# Substitutions in a nanobody directed at MsrB

The target is peptide methionine sulfoxide reductase MsrB.

Target sequence: MNTYIKYFTPVVLVGGLIFWTISTADTKSPEITANNNDHTSMTEPNSEYKRPSEEELRDRLSPMQFQVACNEGTEPAFRNEYWDNKKPGIYVDVISGKPLFSSIHKYDSGTGWPSFWKPIDEGEIVEEVDNSSFMTRTEVSSKTGETHLGHVFPDGPKPSGLRYCINSAALRFIPVEDLEARGYGKYLPLFDKPEKKAE

Starting nanobody: EVQLVESGGGLVQPGGSLRLSCAASGFTVSSYFTAWYRQAPGKGRELVAGIDPDGYTPYADSVKGRFTISRDNAKNTLYLQMNSLRPEDTAVYYCAAREQERDTMDIKFHWGQGTLVTVSS

The predicted pose of the binder on its target:
Amino acid sequence: MNTYIKYFTPVVLVGGLIFWTISTADTKSPEITANNNDHTSMTEPNSEYKRPSEEELRDRLSPMQFQVACNEGTEPAFRNEYWDNKKPGIYVDVISGKPLFSSIHKYDSGTGWPSFWKPIDEGEIVEEVDNSSFMTRTEVSSKTGETHLGHVFPDGPKPSGLRYCINSAALRFIPVEDLEARGYGKYLPLFDKPEKKAE
Amino acid sequence: EVQLVESGGGLVQPGGSLRLSCAASGFTVSSYFTAWYRQAPGKGRELVAGIDPDGYTPYADSVKGRFTISRDNAKNTLYLQMNSLRPEDTAVYYCAAREQERDTMDIKFHWGQGTLVTVSS
């Protein structure tokens, strides 16, 4: 849990009046929200989407996000943002904003990374053989963002039998209550009916 | 040969306490991610608490504030102190060590045989 920064600043009196103002607490330029690790501006890409340059990504992403998403890094198990997130919502690509996974497919694998038994759209997931460790694995990345996500394993639960083991740093979580406001309202039907949870 | 031997399970009333021990041989507990998992009837195994070589200790939400994982490196032993026990904590508790340390997302574990904890009045 982050330490909260105090928002209660005493108002400086002008002419003996106490003036209570709600100021913009931050932001110095029009792009500051883009440099704030995709704080509130990310939306689903349209057909005109162009992947940002490496320089732009270095400015937008945290060092961990960049190392994972762009350099195929893996964040530490149990030391990542979403391994224990149980809130309903969707997980979008940290680079492109493309929806990748839903909480309805998330399950506790015990591995210390967020794990899903299927993606929202299999067409957005690119699979490649990865021989970079002393064993062979199947790397998964996104098509639109060209984002390294993690790996897929055949030891997952029914119905798919698959475990998509994903770095939190490749993802941004959008809770159900924010989907409409963030332009992802077409995904709300995923949450109308409970699906069978993977066991 | 890697061996993990759990002990300390038993029957306890709600609100009670137990301390589980896991004696390890064939490897050094402080060099690997080691953990307690549990399996209730009809359910899969779930993480209860872990400890990595740096001393970081993840806990399942359901046990935070009630359970404490620790290790004694001189005895090569992992512990789980369980306080304020509830009926839903009834399960077989397993000691586990992750065989591979690199960030491969591989889930190979060495497992103990388990020790039963029953929380019932």
């Amino acid at each position: 849990m982050n330490t909260y920064i105090k928002y209660f600043t005493p108002v400086v009196l002008v002419g003996g009046l106490i003036f209570w103002t709600i100021s913009t607490a931050d932001t110095k330029s029009p792009e500051i929200t883009a440099n704030n690790n995709d704080h509130t501006s990310m939306t689903e890409p349209n057909s005109e989407y162009k992947r940002p340059s490496e320089e732009e990504l270095r400015d937008r992403l945290s060092p961990m996000q960049f190392q994972v998403a762009c350099n195929e890094g893996t964040e530490p198990a149990f030391r990542n943002e979403y391994w224990d997130n149980k809130k309903p919502g969707i997980y979008v690509d940290v680079i492109s904003g493309k929806p990748l996974f839903s909480s309805i497919h998330k399950y506790d694998s015990g591995t210390g990374w967020p794990s899903f038994w299927k993606p929202i759209d299999e067409g957005e997931i690119v699979e490649e053989v990865d021989n970079s460790s002393f064993m062979t694995r199947t790397e998964v990345s996104s098509k639109t963002g060209e984002t390294h996500l993690g790996h897929v394993f055949p030891d997952g639960p029914k119905p798919s039998g698959l475990r998509y083991c994903i770095n939190s740093a490749a993802l941004r979580f959008i809770p159900v209550e924010d989907l409409e406001a963030r332009g992802y309202g077409k995904y709300l039907p995923l949450f109308d009916k409970p699906e069978k949870k993977a066991e | 040969e890697v061996q993990l031997v759990e002990s300390g399970g038993g029957l306890v009333q709600p609100g009670g306490s137990l301390r589980l021990s896991c004696a390890a041989s064939g490897f050094t507990v402080s060099s690997y991610f080691t953990a307690w998992y549990r399996q209730a009837p009809g359910k899969g195994r779930e993480l209860v608490a872990g400890i990595d070589p740096d001393g970081y200790t993840p806990y399942a939400d359901s046990v935070k504030g009630r359970f404490t994982i620790s290790r004694d490196n001189a005895k090569n032993t992992l512990y789980l102190q369980m306080n304020s026990l509830r009926p839903e904590d009834t399960a077989v508790y397993y000691c586990a060590a992750r065989e591979q340390e690199r960030d491969t997302m591989d889930i190979k574990f060495h497992w103990g045989q388990g020790t039963l904890v029953t929380v019932s009045s």

All structures and outcomes described here are computed predictions rather than measurements, and real binding may differ.

## CDR2 and the middle of CDR3

The first variant combines P58->F in CDR2 with D103->I and D106->V in CDR3, and the predicted effect on affinity is strongly detrimental. In the starting nanobody, P58 rests against target F78 and W83, D103 grazes target T74, and D106 lies against target M135. The variant cannot be placed reliably on the target, so its contacts are unknown and no single substitution can be blamed. The starting design remains the parent, meaning the best design so far, from which the next variant is made.

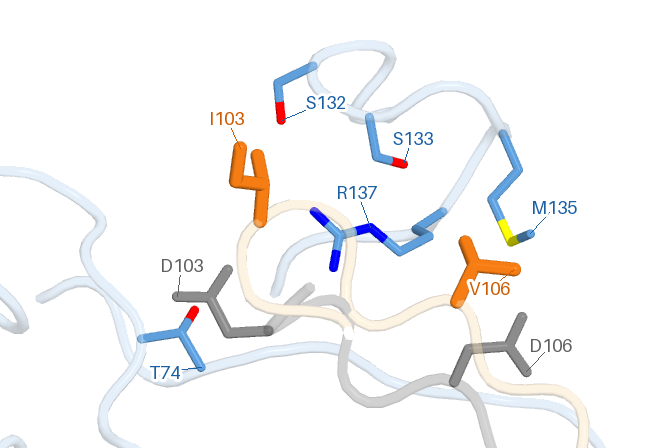
D106->V and D103->I are laid onto the parent's pose near target T74, M135 and R137, with old side chains gray, new ones orange and target residues blue. The close-ups each come from a single predicted structure, whose polar contacts are dashed; the text counts only contacts that most of the models share.

For the D103->L variant, binding is predicted to deteriorate. The aspartate only brushes target T74, and leucine makes similarly marginal contact with target T74 and R137. A hydrophobic side chain may find too little to bury against here to justify losing a well-solvated charge. The substitution is dropped.

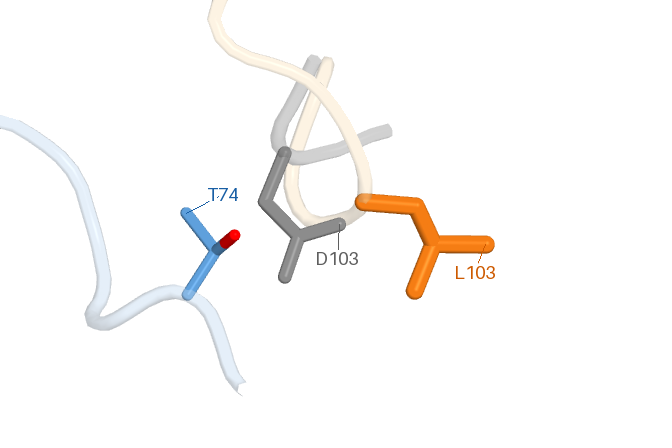
D103->L is shown beside target T74.

## CDR1 and the surface around target F78

Looking at V29->L in CDR1, the computed verdict on binding is favorable. Neither side chain has a lasting contact with the target, and elsewhere binder Y56 stops resting on target F78. The contacts do not explain the gain, although the larger side chain might adjust how CDR1 sits. This variant becomes the parent.

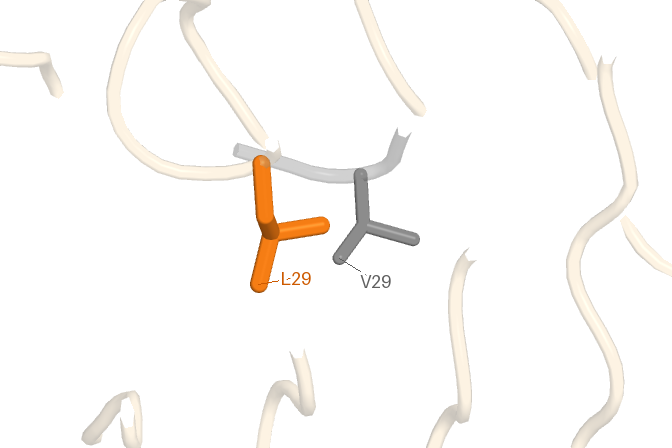
V29->L is shown with no target residue near enough to draw.

For the F33->L variant, also in CDR1, the modelled strength of binding shrinks. Leucine still meets target F78, but the nanobody shifts and its Y56 regains contact with that ring. In this parent, an aromatic side chain may fit against target F78 better than a smaller aliphatic one. The parent is unchanged.

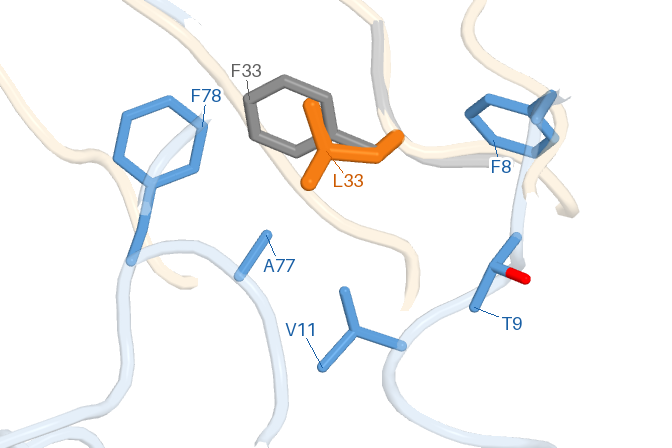
F33->L is shown with the old binder laid onto the new pose, near target F8, T9, V11, A77 and F78.

The expected effect on affinity of combining F33->T, D52->W and I107->W is strongly detrimental. In the parent, F33 contacts target F78, D52 in CDR2 forms a salt bridge with target R79, and I107 in CDR3 sits against target T111 and W113. No dependable binding mode emerges for the variant. Lost aromatic contact, a lost charge pair and crowding by tryptophan are all plausible causes, but they cannot be separated. None of these substitutions is kept.

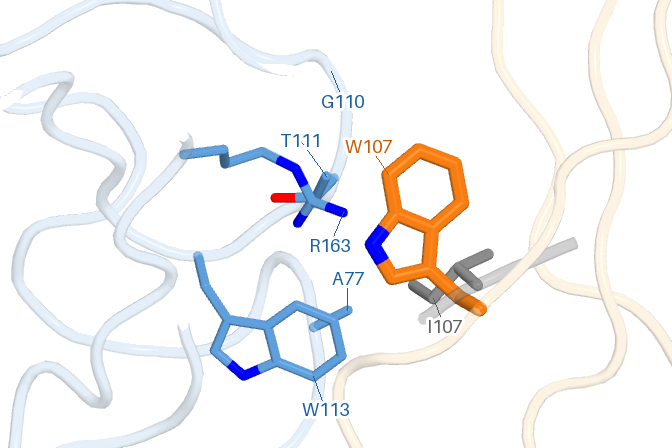
I107->W is shown among target A77, G110, T111, W113 and R163.

## CDR3 and the surface around target W113

Looking at R98->L in CDR3, the predicted verdict on binding is favorable. The arginine skims target A77 and W113, whereas leucine lightly touches target F78. As the nanobody repositions, its D106 trades target F153 for R137, its F109 reaches target T111, and its M105 loses a backbone hydrogen bond to target R163. An uncharged side chain may suit these largely nonpolar neighbors better, though the rearrangement could matter as much. L98 is carried forward.

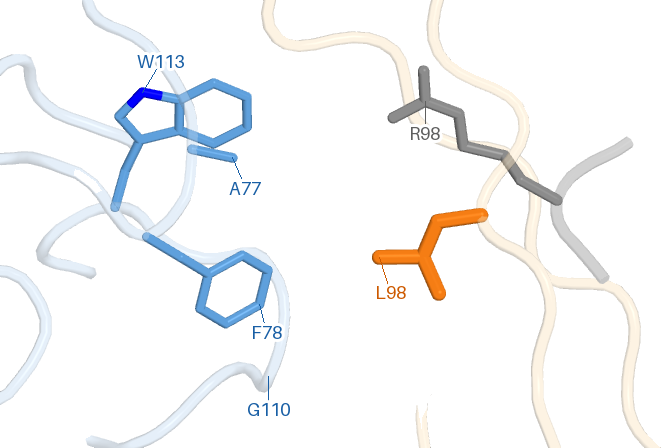
R98->L is shown with target A77, F78, G110 and W113.

For the variant pairing E101->F with F109->L, both in CDR3, binding is expected to deteriorate. Binder E101 has glancing contact with target S133 and F134, while its replacement finds no stable partner. Binder F109 rests on target T111, but leucine merely grazes target G110. The pose also moves, separating binder T104 from target R137. Reduced packing may explain the decline, although neither substitution is isolated, and both are discarded.

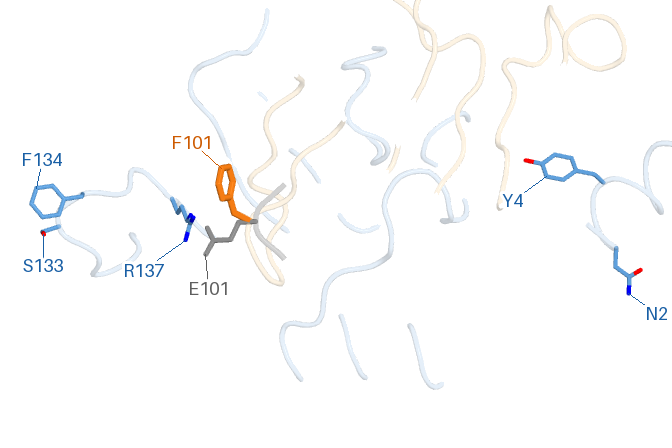
E101->F is shown with target N2, Y4, S133, F134 and R137.

For the variant combining F33->L, M105->N and I107->V, the predicted strength of binding grows. Binder M105, in CDR3, occupies a pocket lined by target T74, W113, G150, C165, I166 and N167. Asparagine stays against target W113 and C165, hydrogen-bonds to target H151 and N167, and adds a backbone hydrogen bond to that histidine. Binder L33 retains contact with target F78, as V107 does with target T111 and W113.

In the shifted pose, binder D106 leaves target R137 for F153 and forms a salt bridge with target R163. Binder E46 moves away from the like charge of target D108, while binder F109 loses target T111. Better polar pairing plausibly outweighs the lost packing, but the credit belongs to the combination. All three substitutions enter the parent, including F33->L, which was unfavorable alone.

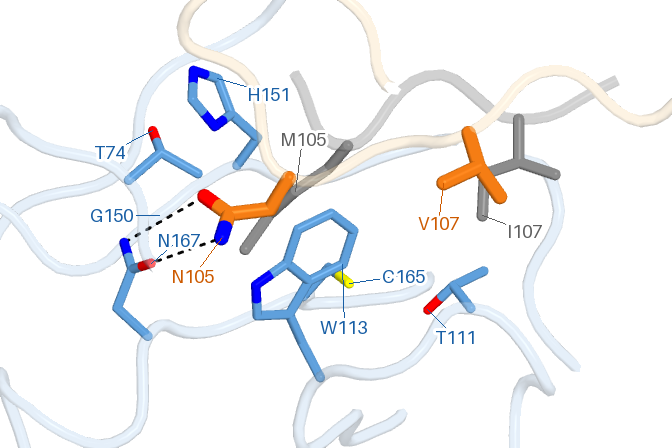
M105->N and I107->V are shown with target T111, W113, H151, C165 and N167.

## CDR2 and target F78, R79 and W83

Essentially no effect on affinity is expected from Y59->N in CDR2. Tyrosine and asparagine alike only skim target W83, which suggests a peripheral position. Binder Q100 gains hydrogen bonds to the backbone of target E75 and A77, without evident benefit. The parent keeps Y59.

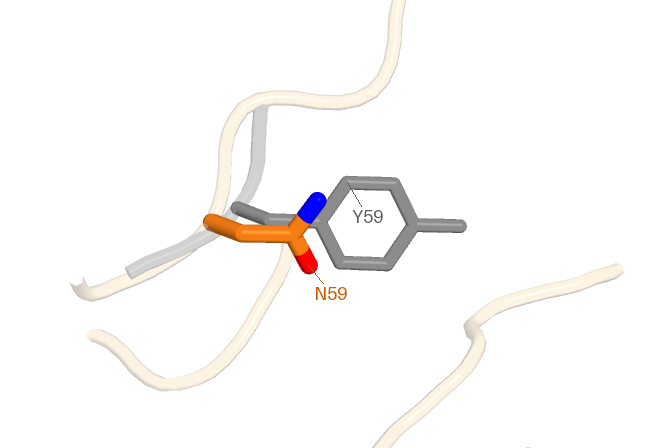
Y59->N is shown with no target residue within drawing distance.

For the Y56->F variant, also in CDR2, predicted binding persists about unchanged. Either ring lies against target R79, despite a shift in pose, so the tyrosine hydroxyl appears dispensable in this parent. The substitution is not adopted.

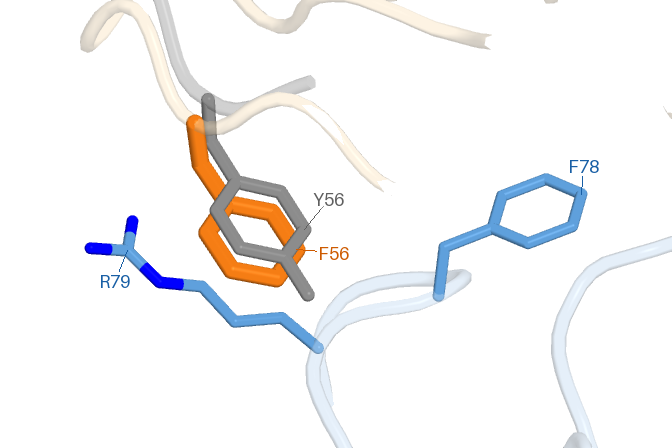
Y56->F is shown beside target F78 and R79.

Looking at P58->F in CDR2 together with E101->P in CDR3, the modelled verdict on binding is favorable. Both positions keep their partners: target F78 and W83 for binder residue 58, and target M135 for binder residue 101. Binder D103 gains a backbone hydrogen bond to target T74, and binder T104 a hydrogen bond to target R137. Phenylalanine may complement the aromatic patch, and proline may steady the loop, but their contributions are not separated. Both are carried forward. P58->F was also in the first variant, so a poor combination need not condemn each of its members.

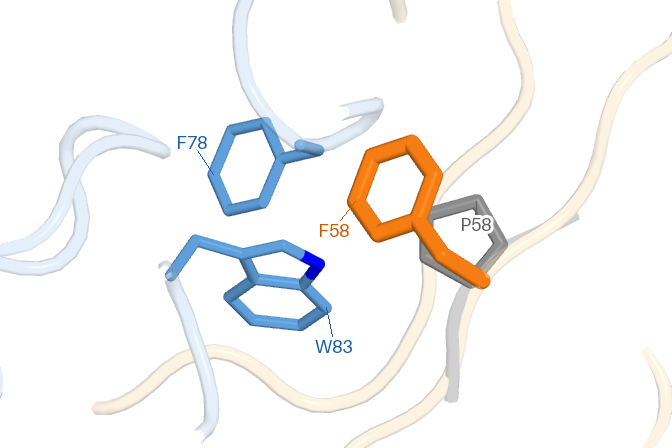
P58->F is shown against target F78 and W83.

## CDR3 and the pocket at target H151 and C165

The computed effect on affinity of L98->A with N105->P is strongly detrimental. Binder L98 by now rests on target F78, whereas alanine has no lasting target contact. Proline touches target T74, W113 and C165, but has neither a polar side chain nor a backbone NH, and the hydrogen bonds to target H151 and N167 disappear. The pose changes, binder P101 leaves target M135, and binder R102 and D103 lose their backbone hydrogen bonds to target R137. Either substitution could contribute, and neither is kept.

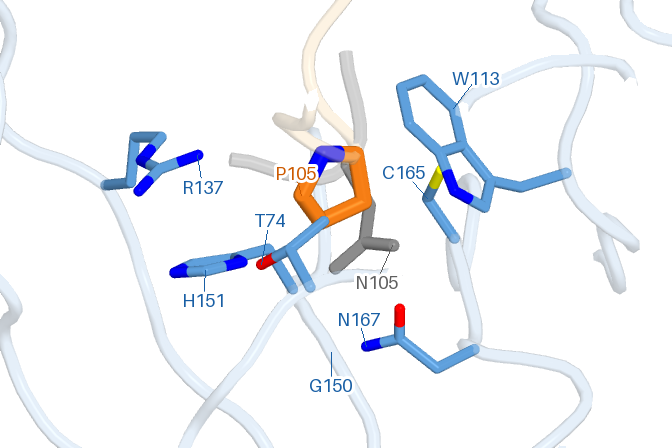
N105->P is shown with target T74, W113, H151, C165 and N167.

For the T104->S variant, binding is predicted to deteriorate. Serine preserves threonine's hydrogen bond and packing with target R137, but not its contact with target H151. Binder N105 gains a hydrogen bond to the backbone of target C165, yet loses its backbone bond to target H151 and its bond to target N167. The backbone bond from binder R102 to target R137 also goes. The threonine methyl group thus seems to help seat the surrounding loop, and T104 stays.

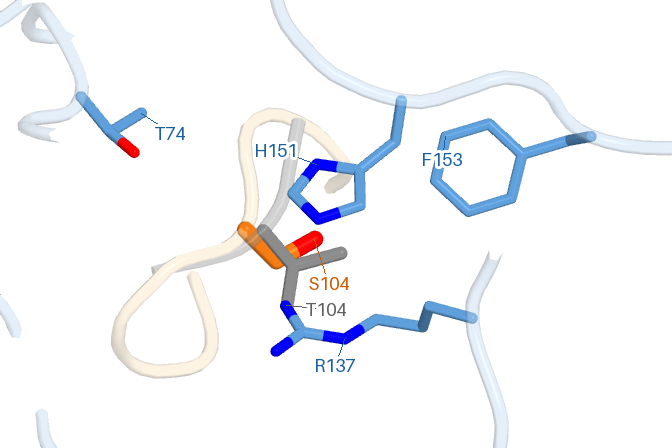
T104->S is shown with target T74, R137, H151 and F153.

Looking at N105->S, the predicted verdict on binding is strongly unfavorable. Where asparagine fits against target W113 and C165 and bonds to target H151 and N167, serine only brushes target R137 and H151. The nanobody shifts, parting its P101 from target M135 and breaking the backbone bond of its R102 to target R137 and the salt bridge of its D106 to target R163. Serine is probably too short to anchor the loop, and the parent is retained.

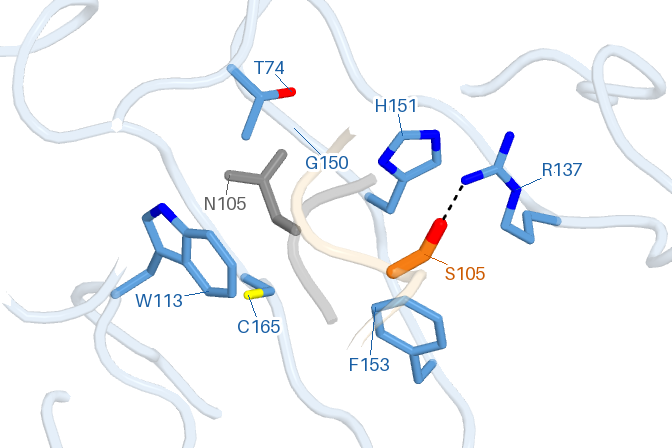
N105->S is shown with target W113, R137, H151, F153 and C165.

For the N105->H variant, the expected strength of binding shrinks, though less than with serine. Histidine keeps hydrogen bonds to target H151 and N167, adds one to the backbone of target C165, and touches more of the pocket, including target T74, G150, F153 and I166. However, the backbone bond to target H151 is lost and the pose moves. Binder D106 replaces P101 against target M135, while binder R102 and T104 lose hydrogen bonds to target R137. The larger ring may fill the pocket at the expense of the neighboring loop, and N105 stays.

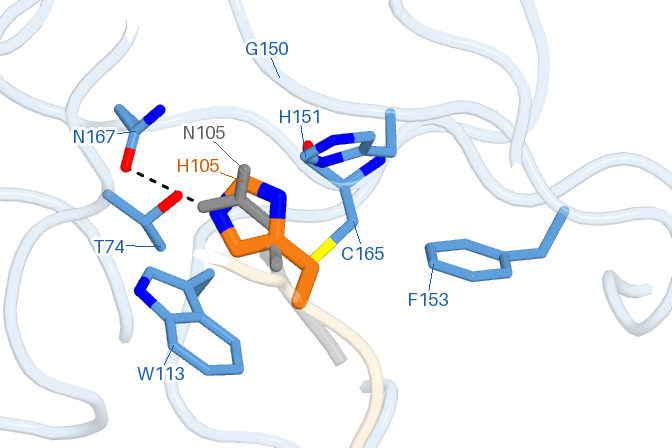
N105->H is shown with target T74, W113, H151, F153, C165 and N167.

## The interface as a whole

The best design carries V29->L, F33->L, P58->F, R98->L, E101->P, M105->N and I107->V, and is predicted to bind far better than the starting nanobody.

Final sequence: EVQLVESGGGLVQPGGSLRLSCAASGFTLSSYLTAWYRQAPGKGRELVAGIDPDGYTFYADSVKGRFTISRDNAKNTLYLQMNSLRPEDTAVYYCAALEQPRDTNDVKFHWGQGTLVTVSS

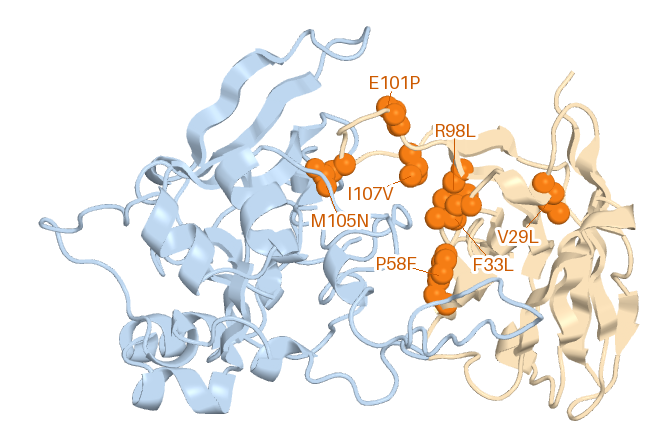
The final complex is shown with the target pale blue, the binder pale orange and side chains that differ from the start as orange spheres.

The predictions favor a CDR3 anchored by asparagine at binder position 105, which pairs with target H151 and N167 while resting on target W113 and C165. Around it, they favor threonine at 104 against target R137 and H151, with backbone hydrogen bonds from binder residues 102 and 103 to target R137. The favored design also has aspartate at 106 facing target R163, proline at 101 on target M135, and a compact aliphatic residue at 107 on target T111 and W113.

The other main patch, target F78 and W83, is best served in these models by hydrophobic side chains, supplied by binder L33, framework L47, F58 and L98. Beside it, target R79 is met by acidic residues at binder positions 52 and 54 and an aromatic ring at 56. Away from direct contact, leucine is preferred to valine at binder position 29.

The predictions argue against serine or histidine at binder position 105, serine at 104 and leucine at 103. Proline at 105, alanine at 98 and tryptophan at 52 or 107 are also suspect, although each appears only in combination.